User: The target is a PBS lyase from Cyanophyceae, possibly a single domain of it, and the binder is a 65-residue minibinder.

Target: MNLQEVKHQFPEAAGEIEILESLGFASRSADWIDTLDIEQAQTACWLLGRVGNDQDADILISILSSQSSELWMQAATSLSLIATEKHFKSLLSILSTSSDPIQRNSVVYALAFLSNCEVNQEVISVLTEVAANTSETAFIRAQALEGIGNKLSQELPANLYQQALNVIIQGLDDAEAEVRFWSCFAAGAINIQETLPKLELLAQTDKTIVPGWWSVGEEAEDSITLMNGGEPPLREPEISKKLT

Starting binder: MRKRSEYYKARHIRVKILNLAEEIKNSDDEETREILFEIIMFLIERFFDEDDSDEIIELVEKILE

Here is the predicted structure of the unmutated complex.
Amino acid sequence: MNLQEVKHQFPEAAGEIEILESLGFASRSADWIDTLDIEQAQTACWLLGRVGNDQDADILISILSSQSSELWMQAATSLSLIATEKHFKSLLSILSTSSDPIQRNSVVYALAFLSNCEVNQEVISVLTEVAANTSETAFIRAQALEGIGNKLSQELPANLYQQALNVIIQGLDDAEAEVRFWSCFAAGAINIQETLPKLELLAQTDKTIVPGWWSVGEEAEDSITLMNGGEPPLREPEISKKLT
Amino acid sequence: MRKRSEYYKARHIRVKILNLAEEIKNSDDEETREILFEIIMFLIERFFDEDDSDEIIELVEKILE
């Protein structure tokens, strides 16, 4: 997509895009976004997800690794659109060095929703490690499980595939309902047949509601329906609290 | 199998969008509201066709009113 196409599709952003053009967008250096005010910087990060190239993915990674925490989710969102396999090591490096839960979650989000490339064994290995790591918050472990459910492929090495399956299976017994819920999701999405007895037990017994969603048991029931060739119902979420 | 899995994933994305709309409604920080709204529009554009997008936008608008 080019800038004129973006202005046409998002006319509410056209004025801000024109401001960014006047501020040097076309000749942007690696640190150009640091020269902008916060609102302009957020729009710039968003815009790079629409028109960005490999160098812009590097710029967004630099932001995601920086102290500019207010830009992290916008950078991660745009990275999920434009990042390719050549950016995986840099993304994973941020995750290996960060202790900030918001920064870590932003990286896991970018990996979980990659749309411009297929994931490789390194990405799946890291998502599997995050999901299994009890030092991670339940929120981050659950998002890693969602990422595995989104991205796991039988084209990966059999040993790694089995390790990812085992983490999902263990997540069905996690103390945190959010982890159990997203493990049910992943089991259904991947169609892990050996989980059916456990999913049946959860469907009958686990009435714990995940805030903003439904119960673990309801997700287990829907996963079983999907795995048996049916179509799970649309559900209305309990819009009450959002876990962080 | 992949097509059913994609339907299942899209169902969860729909709920994430509705939760973000509720967060916007409950936020008094204008910068947060703008960021969340951009994320909503990104998720709608990426994961839904025109007919489903119209339904979700209508639901978001009801939450925000």

What does the site look like?

Model: It is mostly helical, with adjoining loops. Binder helix 1 lies along the target's aromatic Trp182, Phe185, Trp213 and Trp214 and acidic Glu146, Glu219 and Asp222. Helix 2 faces the target's Gln42, Arg50, Thr77 and Leu81. Every structure and binding outcome here is computed, and none is measured.

User: Does R4D/F42W improve or worsen binding?

Model: Neither; the prediction is neutral, so the start remains the working design. Binder Arg4 rests on target Leu226 and Gly229, and Phe42 on target Arg50, Thr77 and Leu81. The variant has no reliable pose, so its contacts cannot explain the tie.

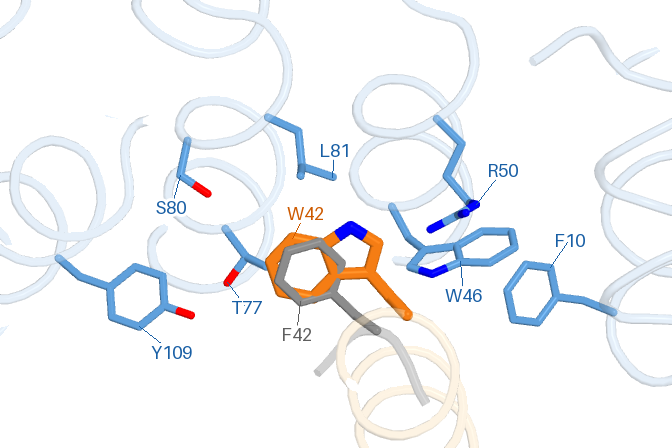
F42W near target Trp46, Arg50, Thr77 and Leu81, with the old side chain gray, the new one orange and target residues blue. Only one of the repeated predictions is pictured each time, with dashes for its possible hydrogen bonds; some don't hold up in repeat predictions, and the text doesn't count them.

User: If the working design acquires R4A/E34D, which way does binding move?

Model: Probably nowhere; it is predicted to stay flat, and neither mutation is kept. Binder Ala4 only grazes target Leu226, while Asp34 stays near the like-charged target Glu39. The long Arg4 side chain seems dispensable here.

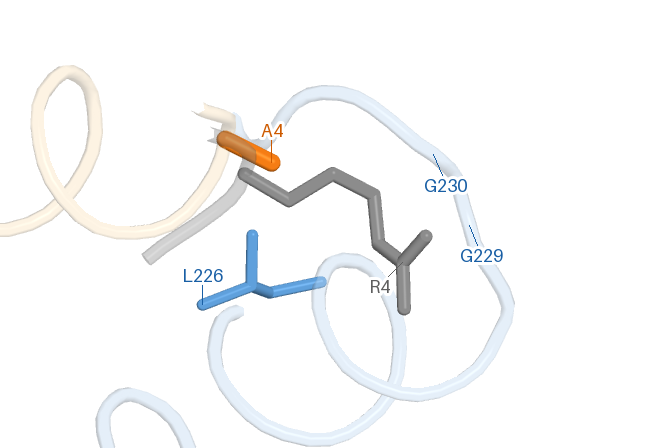
R4A beside target Leu226, Gly229 and Gly230.

User: Evaluate E22K/E38L: better, worse or equivalent?

Model: A better binder in the prediction, and the new working design. Binder Glu38 hardly reaches target Trp46 and Gln74, whereas Leu38 packs against Trp46 and hydrogen-bonds to it through the backbone. In helix 1, Lys22 trades target Ile239 for Pro237. Leucine plausibly suits an aromatic face better than a carboxylate does, though either mutation could be responsible.

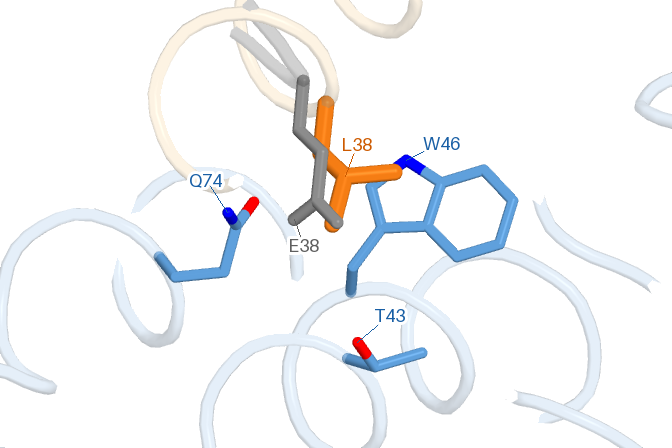
E38L with target Thr43, Trp46 and Gln74.

User: Does R11Q/F47V reduce affinity?

Model: Yes, predicted affinity falls sharply, and the pair is dropped. Binder Arg11 forms salt bridges with target Glu219 and Asp222 and lies against Trp214 and Leu234, while Phe47 touches target Phe113. The variant cannot be placed with confidence. Neutral glutamine cannot make those salt bridges, a likely cost, but the smaller valine may also contribute.

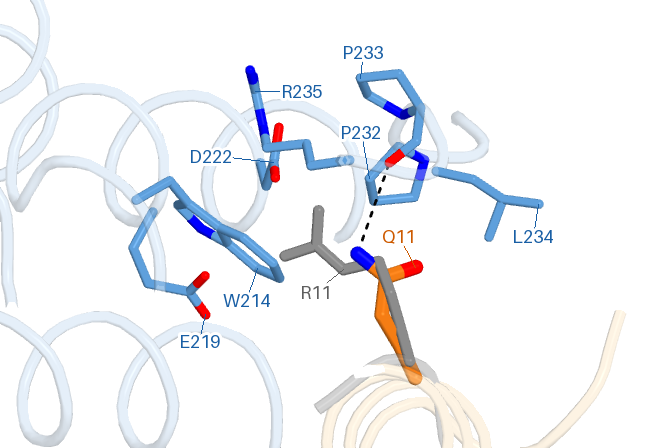
R11Q among target Trp214, Glu219, Asp222 and Leu234.

User: I only want variants that improve binding. Does I39V/L43I qualify?

Model: It doesn't; computed binding is flat, so the working design stands. The pose shifts, taking binder residue 39 from the fringe of target Met73 and Gln74 onto Trp46. Residue 43 brushes target Thr77 instead of Tyr109. These conservative swaps seem to rearrange contacts without net gain.

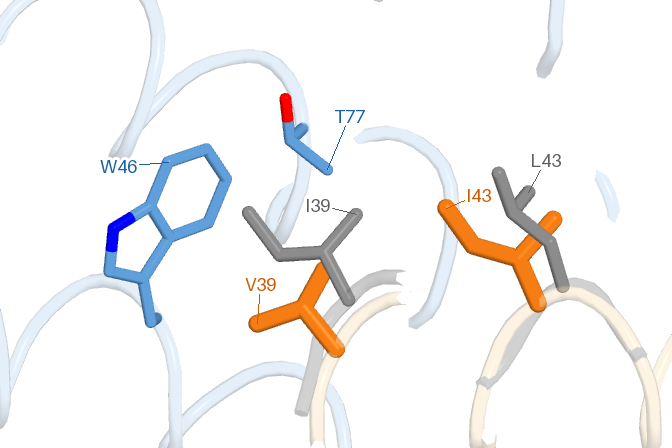
I39V/L43I near target Trp46 and Thr77, with the old binder laid onto the new pose.

User: Is binding preserved in R4K/F47R?

Model: No, it is predicted to weaken, and the variant is set aside. Binder Lys4 and Arg47 keep their predecessors' contacts with target Gly229 and Phe113, respectively, and each adds a hydrogen bond to that partner's backbone. The contacts don't explain the loss.

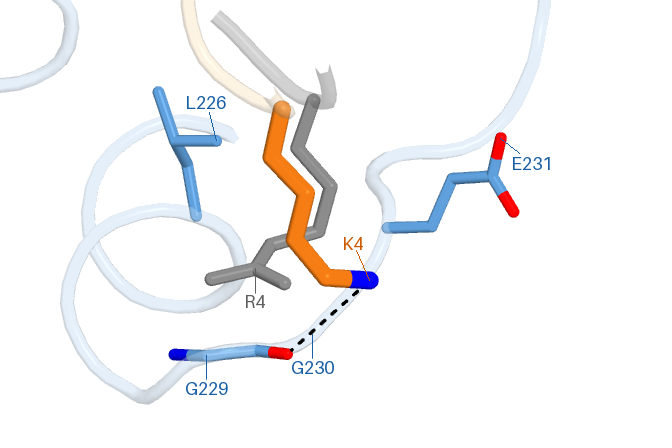
R4K near target Leu226, Gly229, Gly230 and Glu231.

User: Does N19F/F37M/F42P help or hurt?

Model: It hurts badly in the prediction and is discarded, with no dependable pose. Binder Asn19 hydrogen-bonds to the backbone of target Gly212, which phenylalanine's side chain cannot do. Phe37 contacts target Glu12, and Phe42 covers target Arg50, Thr77 and Leu81. Proline may also disrupt helix 2, but the three effects cannot be separated.

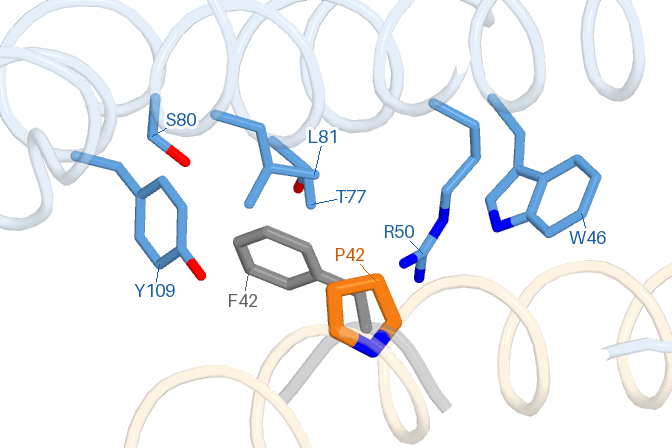
F42P facing target Trp46, Arg50, Thr77 and Leu81.

User: Suppose the working design takes H12F/V15F. Where does binding go?

Model: Steeply downward, by the prediction, so neither is kept. Binder His12 nestles among target Trp182, Phe185 and Trp213 and hydrogen-bonds to Glu219. Val15 sits against target Trp213, Trp214 and Pro237. No trustworthy pose emerges, but phenylalanine cannot supply histidine's hydrogen bond, and two larger rings together may crowd the patch.

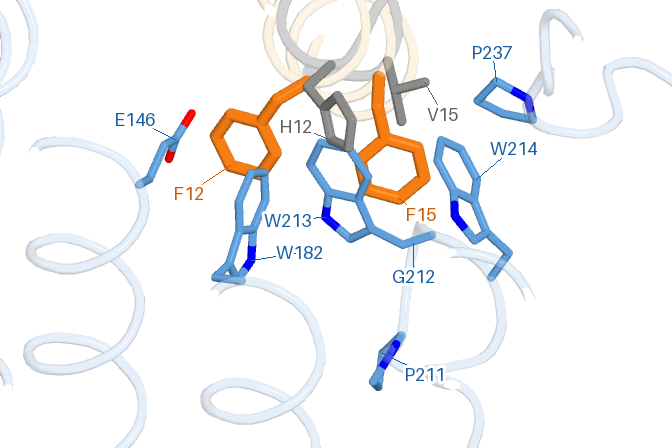
H12F/V15F near target Trp182, Trp213, Trp214 and Pro237, with the variant laid onto the earlier design's pose.

User: How does F42D/E45K rate?

Model: As a better binder, computationally, and it becomes the working design. Binder Asp42 exchanges phenylalanine's packing for a salt bridge with target Arg50. Lys45 gives up glutamate's bridge to that same arginine, keeps touching target Phe10 and hydrogen-bonds to the backbone of Gln9. Binder Arg46 also gains contacts with target Leu81 and Phe113. The acid effectively moves one helical turn, perhaps to a more favorable spot.

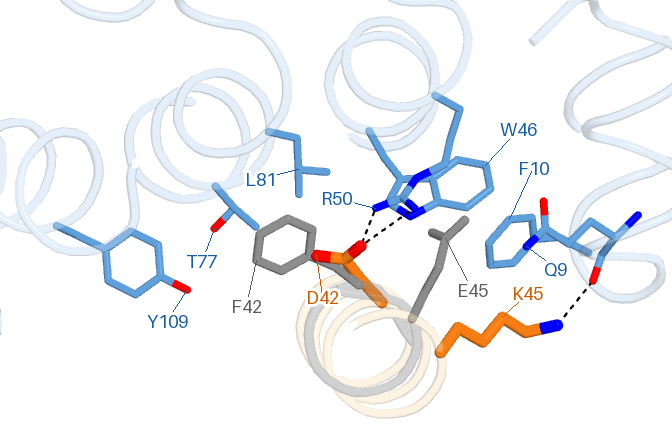
F42D/E45K with target Gln9, Phe10, Trp46 and Arg50.

User: Does K9N/L18I/R46N lower affinity?

Model: Yes, modelled affinity decreases, and the working design stays. Binder Asn9 still hydrogen-bonds to target Asn150 but loses lysine's contact with Phe185. Ile18 touches target Pro237 as leucine does. Asn46 stays on target Leu81 but bonds to Ser115 instead of the Phe113 backbone. Shorter reach at 9 or 46 may be the cost.

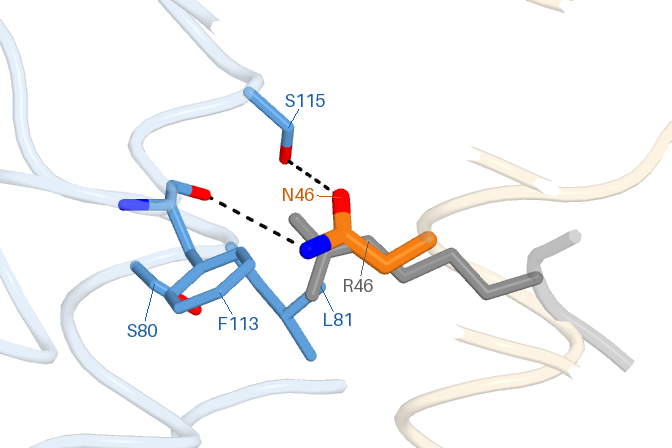
R46N near target Ser80, Leu81, Phe113 and Ser115.

User: Does D42Y/R46Q make the cut as an improvement?

Model: It doesn't; predicted binding goes down. Binder Tyr42 leans on target Trp46, forfeiting the Arg50 salt bridge. Gln46 keeps target Leu81 but bonds to Ser80 instead of the Phe113 backbone. Both steps that replace Arg46 lose that backbone bond and fare worse, which suggests it matters, though neither isolates it.

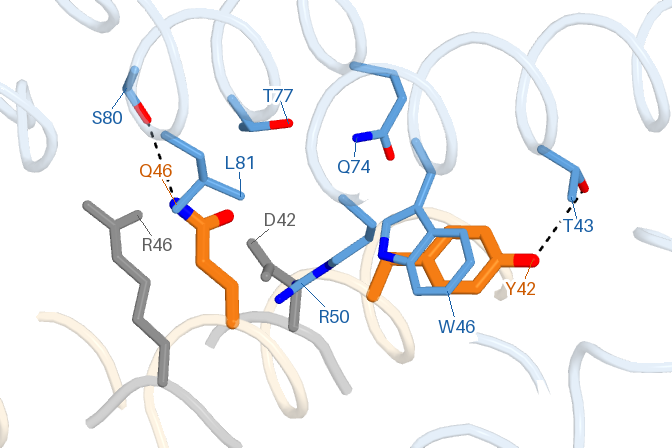
D42Y/R46Q among target Trp46, Arg50, Ser80 and Leu81.

User: Does binding hold up with V15A/E31Y?

Model: No, it is reduced in the prediction, and both are dropped. Binder Ala15 still meets target Trp213 and Trp214 but no longer reaches Pro237. Residue 31, in helix 2, moves from target Ile38 to Glu39, and binder Arg11 loses its contact with target Trp214. Thinner packing around the tryptophans is one plausible cause.

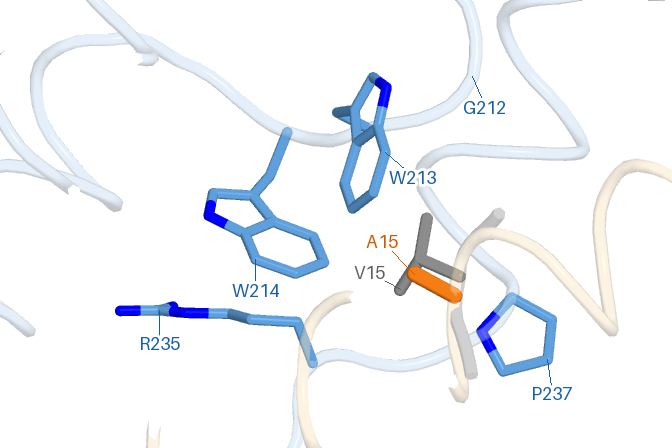
V15A against target Trp213, Trp214 and Pro237.

User: Would R11Y/H12N improve or worsen binding?

Model: The prediction is much worse, without a credible pose, so it goes no further. Tyrosine cannot reproduce binder Arg11's salt bridges to target Glu219 and Asp222, and asparagine lacks the ring that His12 sets against target Trp182, Phe185 and Trp213. Either loss could undermine helix 1's grip.

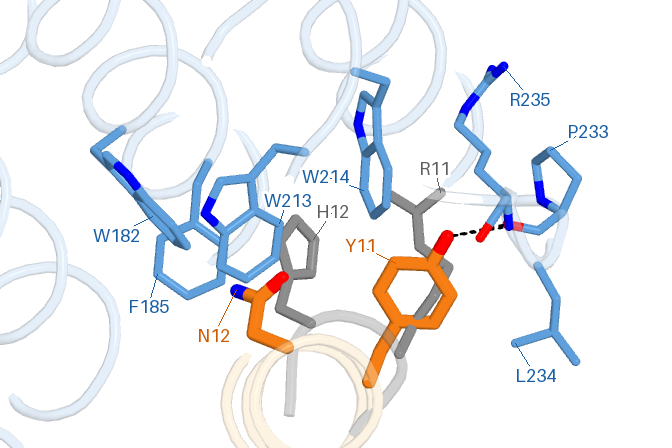
R11Y/H12N near target Trp182, Phe185, Trp213, Trp214 and Leu234.

User: Which way would K9Y/I39L move binding?

Model: Upward, the prediction says, and both join the working design. Binder Lys9 touches target Phe185 and bonds to the Asn150 backbone. Tyr9 packs against both and adds a hydrogen bond to target Glu146. Leu39 settles onto target Thr77, which isoleucine only skims. A ring with a polar tip seems suited to this mixed surface, though leucine may share the credit.

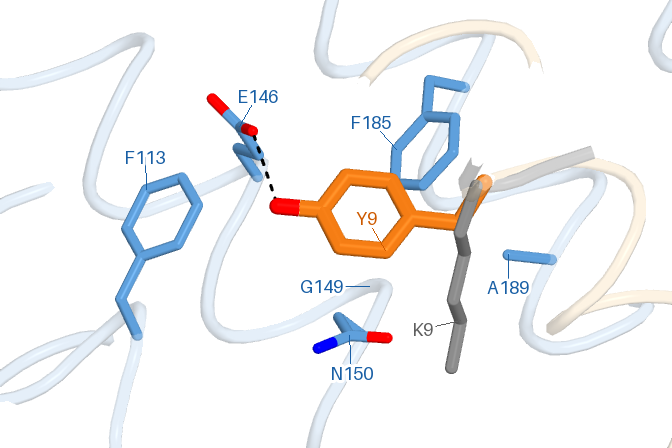
K9Y with target Phe113, Glu146, Asn150 and Phe185.

User: Is E31V/E34N/I35N better, worse or equivalent?

Model: Better, as modelled, and all three are carried forward. Binder Glu31 and Glu34 sit near like charges, target Glu39 and Glu16 respectively. Val31 instead packs against target Ile38 and Glu70, and Asn34 hydrogen-bonds to target Gln42 and the Glu39 backbone. Asn35 trades isoleucine's contact with Gln42 for hydrogen bonds to target Gln74. Together they probably replace repulsion with polar pairing.

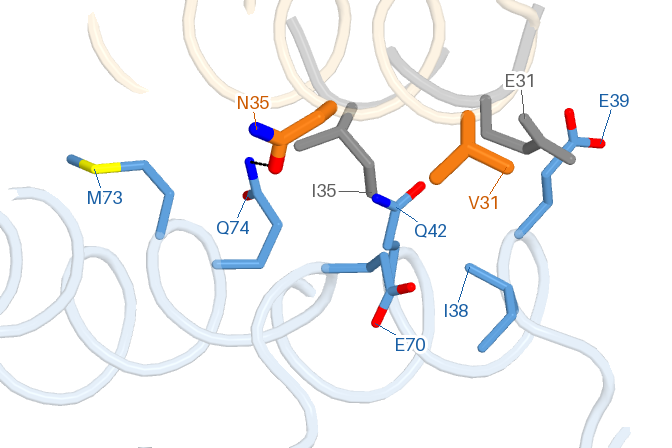
E31V and I35N near target Ile38, Glu39, Gln42, Glu70 and Gln74, with the old binder laid onto the new pose.

User: Does S5L/K16R cost any affinity?

Model: No, predicted affinity is steady, and the working design is unchanged. Binder Leu5 touches target Ala189 just as serine does. Arg16 keeps lysine's salt bridge with target Glu146 and its contact with Trp213, while losing Trp182. Either positive side chain appears to serve.

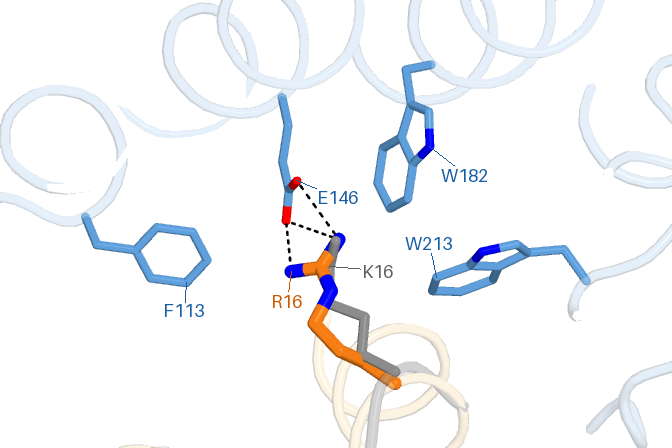
K16R beside target Glu146, Trp182 and Trp213.

User: Does Y9W/V15W qualify as an improvement?

Model: It doesn't; predicted binding is level, so it is not adopted. Binder Trp9 retains the hydrogen bond to target Glu146 and reaches Phe113. Trp15 keeps valine's partners, extends to target Arg235 and Glu236, and bonds to the Gly212 backbone. The extra contacts bring no evident gain, but they suggest that bulk at 15 alone does not explain the H12F/V15F result.

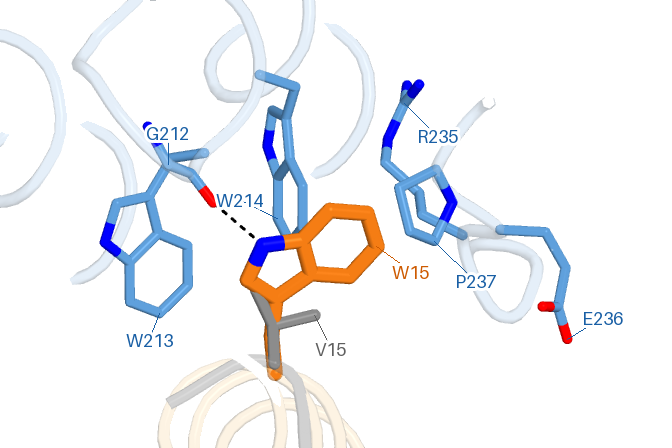
V15W with target Gly212, Trp213, Trp214, Arg235, Glu236 and Pro237.

User: Which design comes out best, and what does this target want?

Model: The best carries K9Y/E22K/E31V/E34N/I35N/E38L/I39L/F42D/E45K. It is predicted to bind far better than the start, with a confidently modelled interface.

Final binder: MRKRSEYYYARHIRVKILNLAKEIKNSDDEVTRNNLFLLIMDLIKRFFDEDDSDEIIELVEKILE

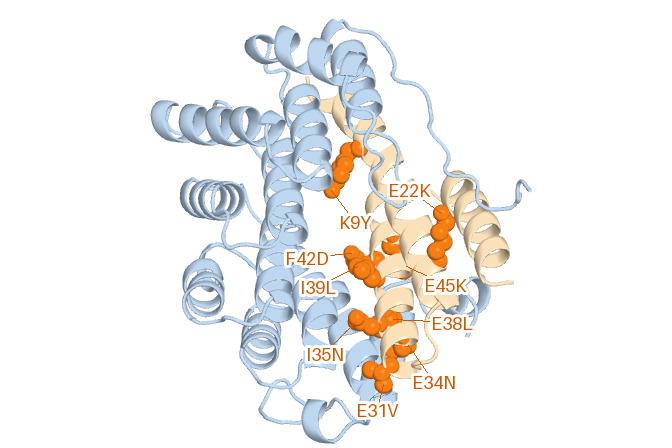
The final complex, with the target pale blue, the binder pale orange and side chains that differ from the start as orange spheres.

On binder helix 1, the predictions favor keeping Arg11 and His12 beside the target's tryptophans and acids, although Arg11's salt bridge ends up with target Glu231. They also favor an aromatic hydrogen-bond donor at 9 and a positive charge at 16, both facing target Glu146, and a hydrophobic side chain at 15 large enough to reach target Pro237.

On helix 2, they favor leucine at 38 against target Trp46, leucine at 39, valine at 31, and asparagines at 34 and 35 for target Gln42 and Gln74. Arg46 reaches the target's Phe113 backbone, and Phe47 packs against that residue. Asp42 and Lys45 are favored as a pair, though in the final model Asp42 rests on target Thr77 without its Arg50 salt bridge.

The predictions argue against replacing binder Arg11 or His12, shortening residue 15 or 46, putting proline in helix 2, and clustering acids near target Glu39. Since every step combines mutations, these preferences for individual positions remain inferences.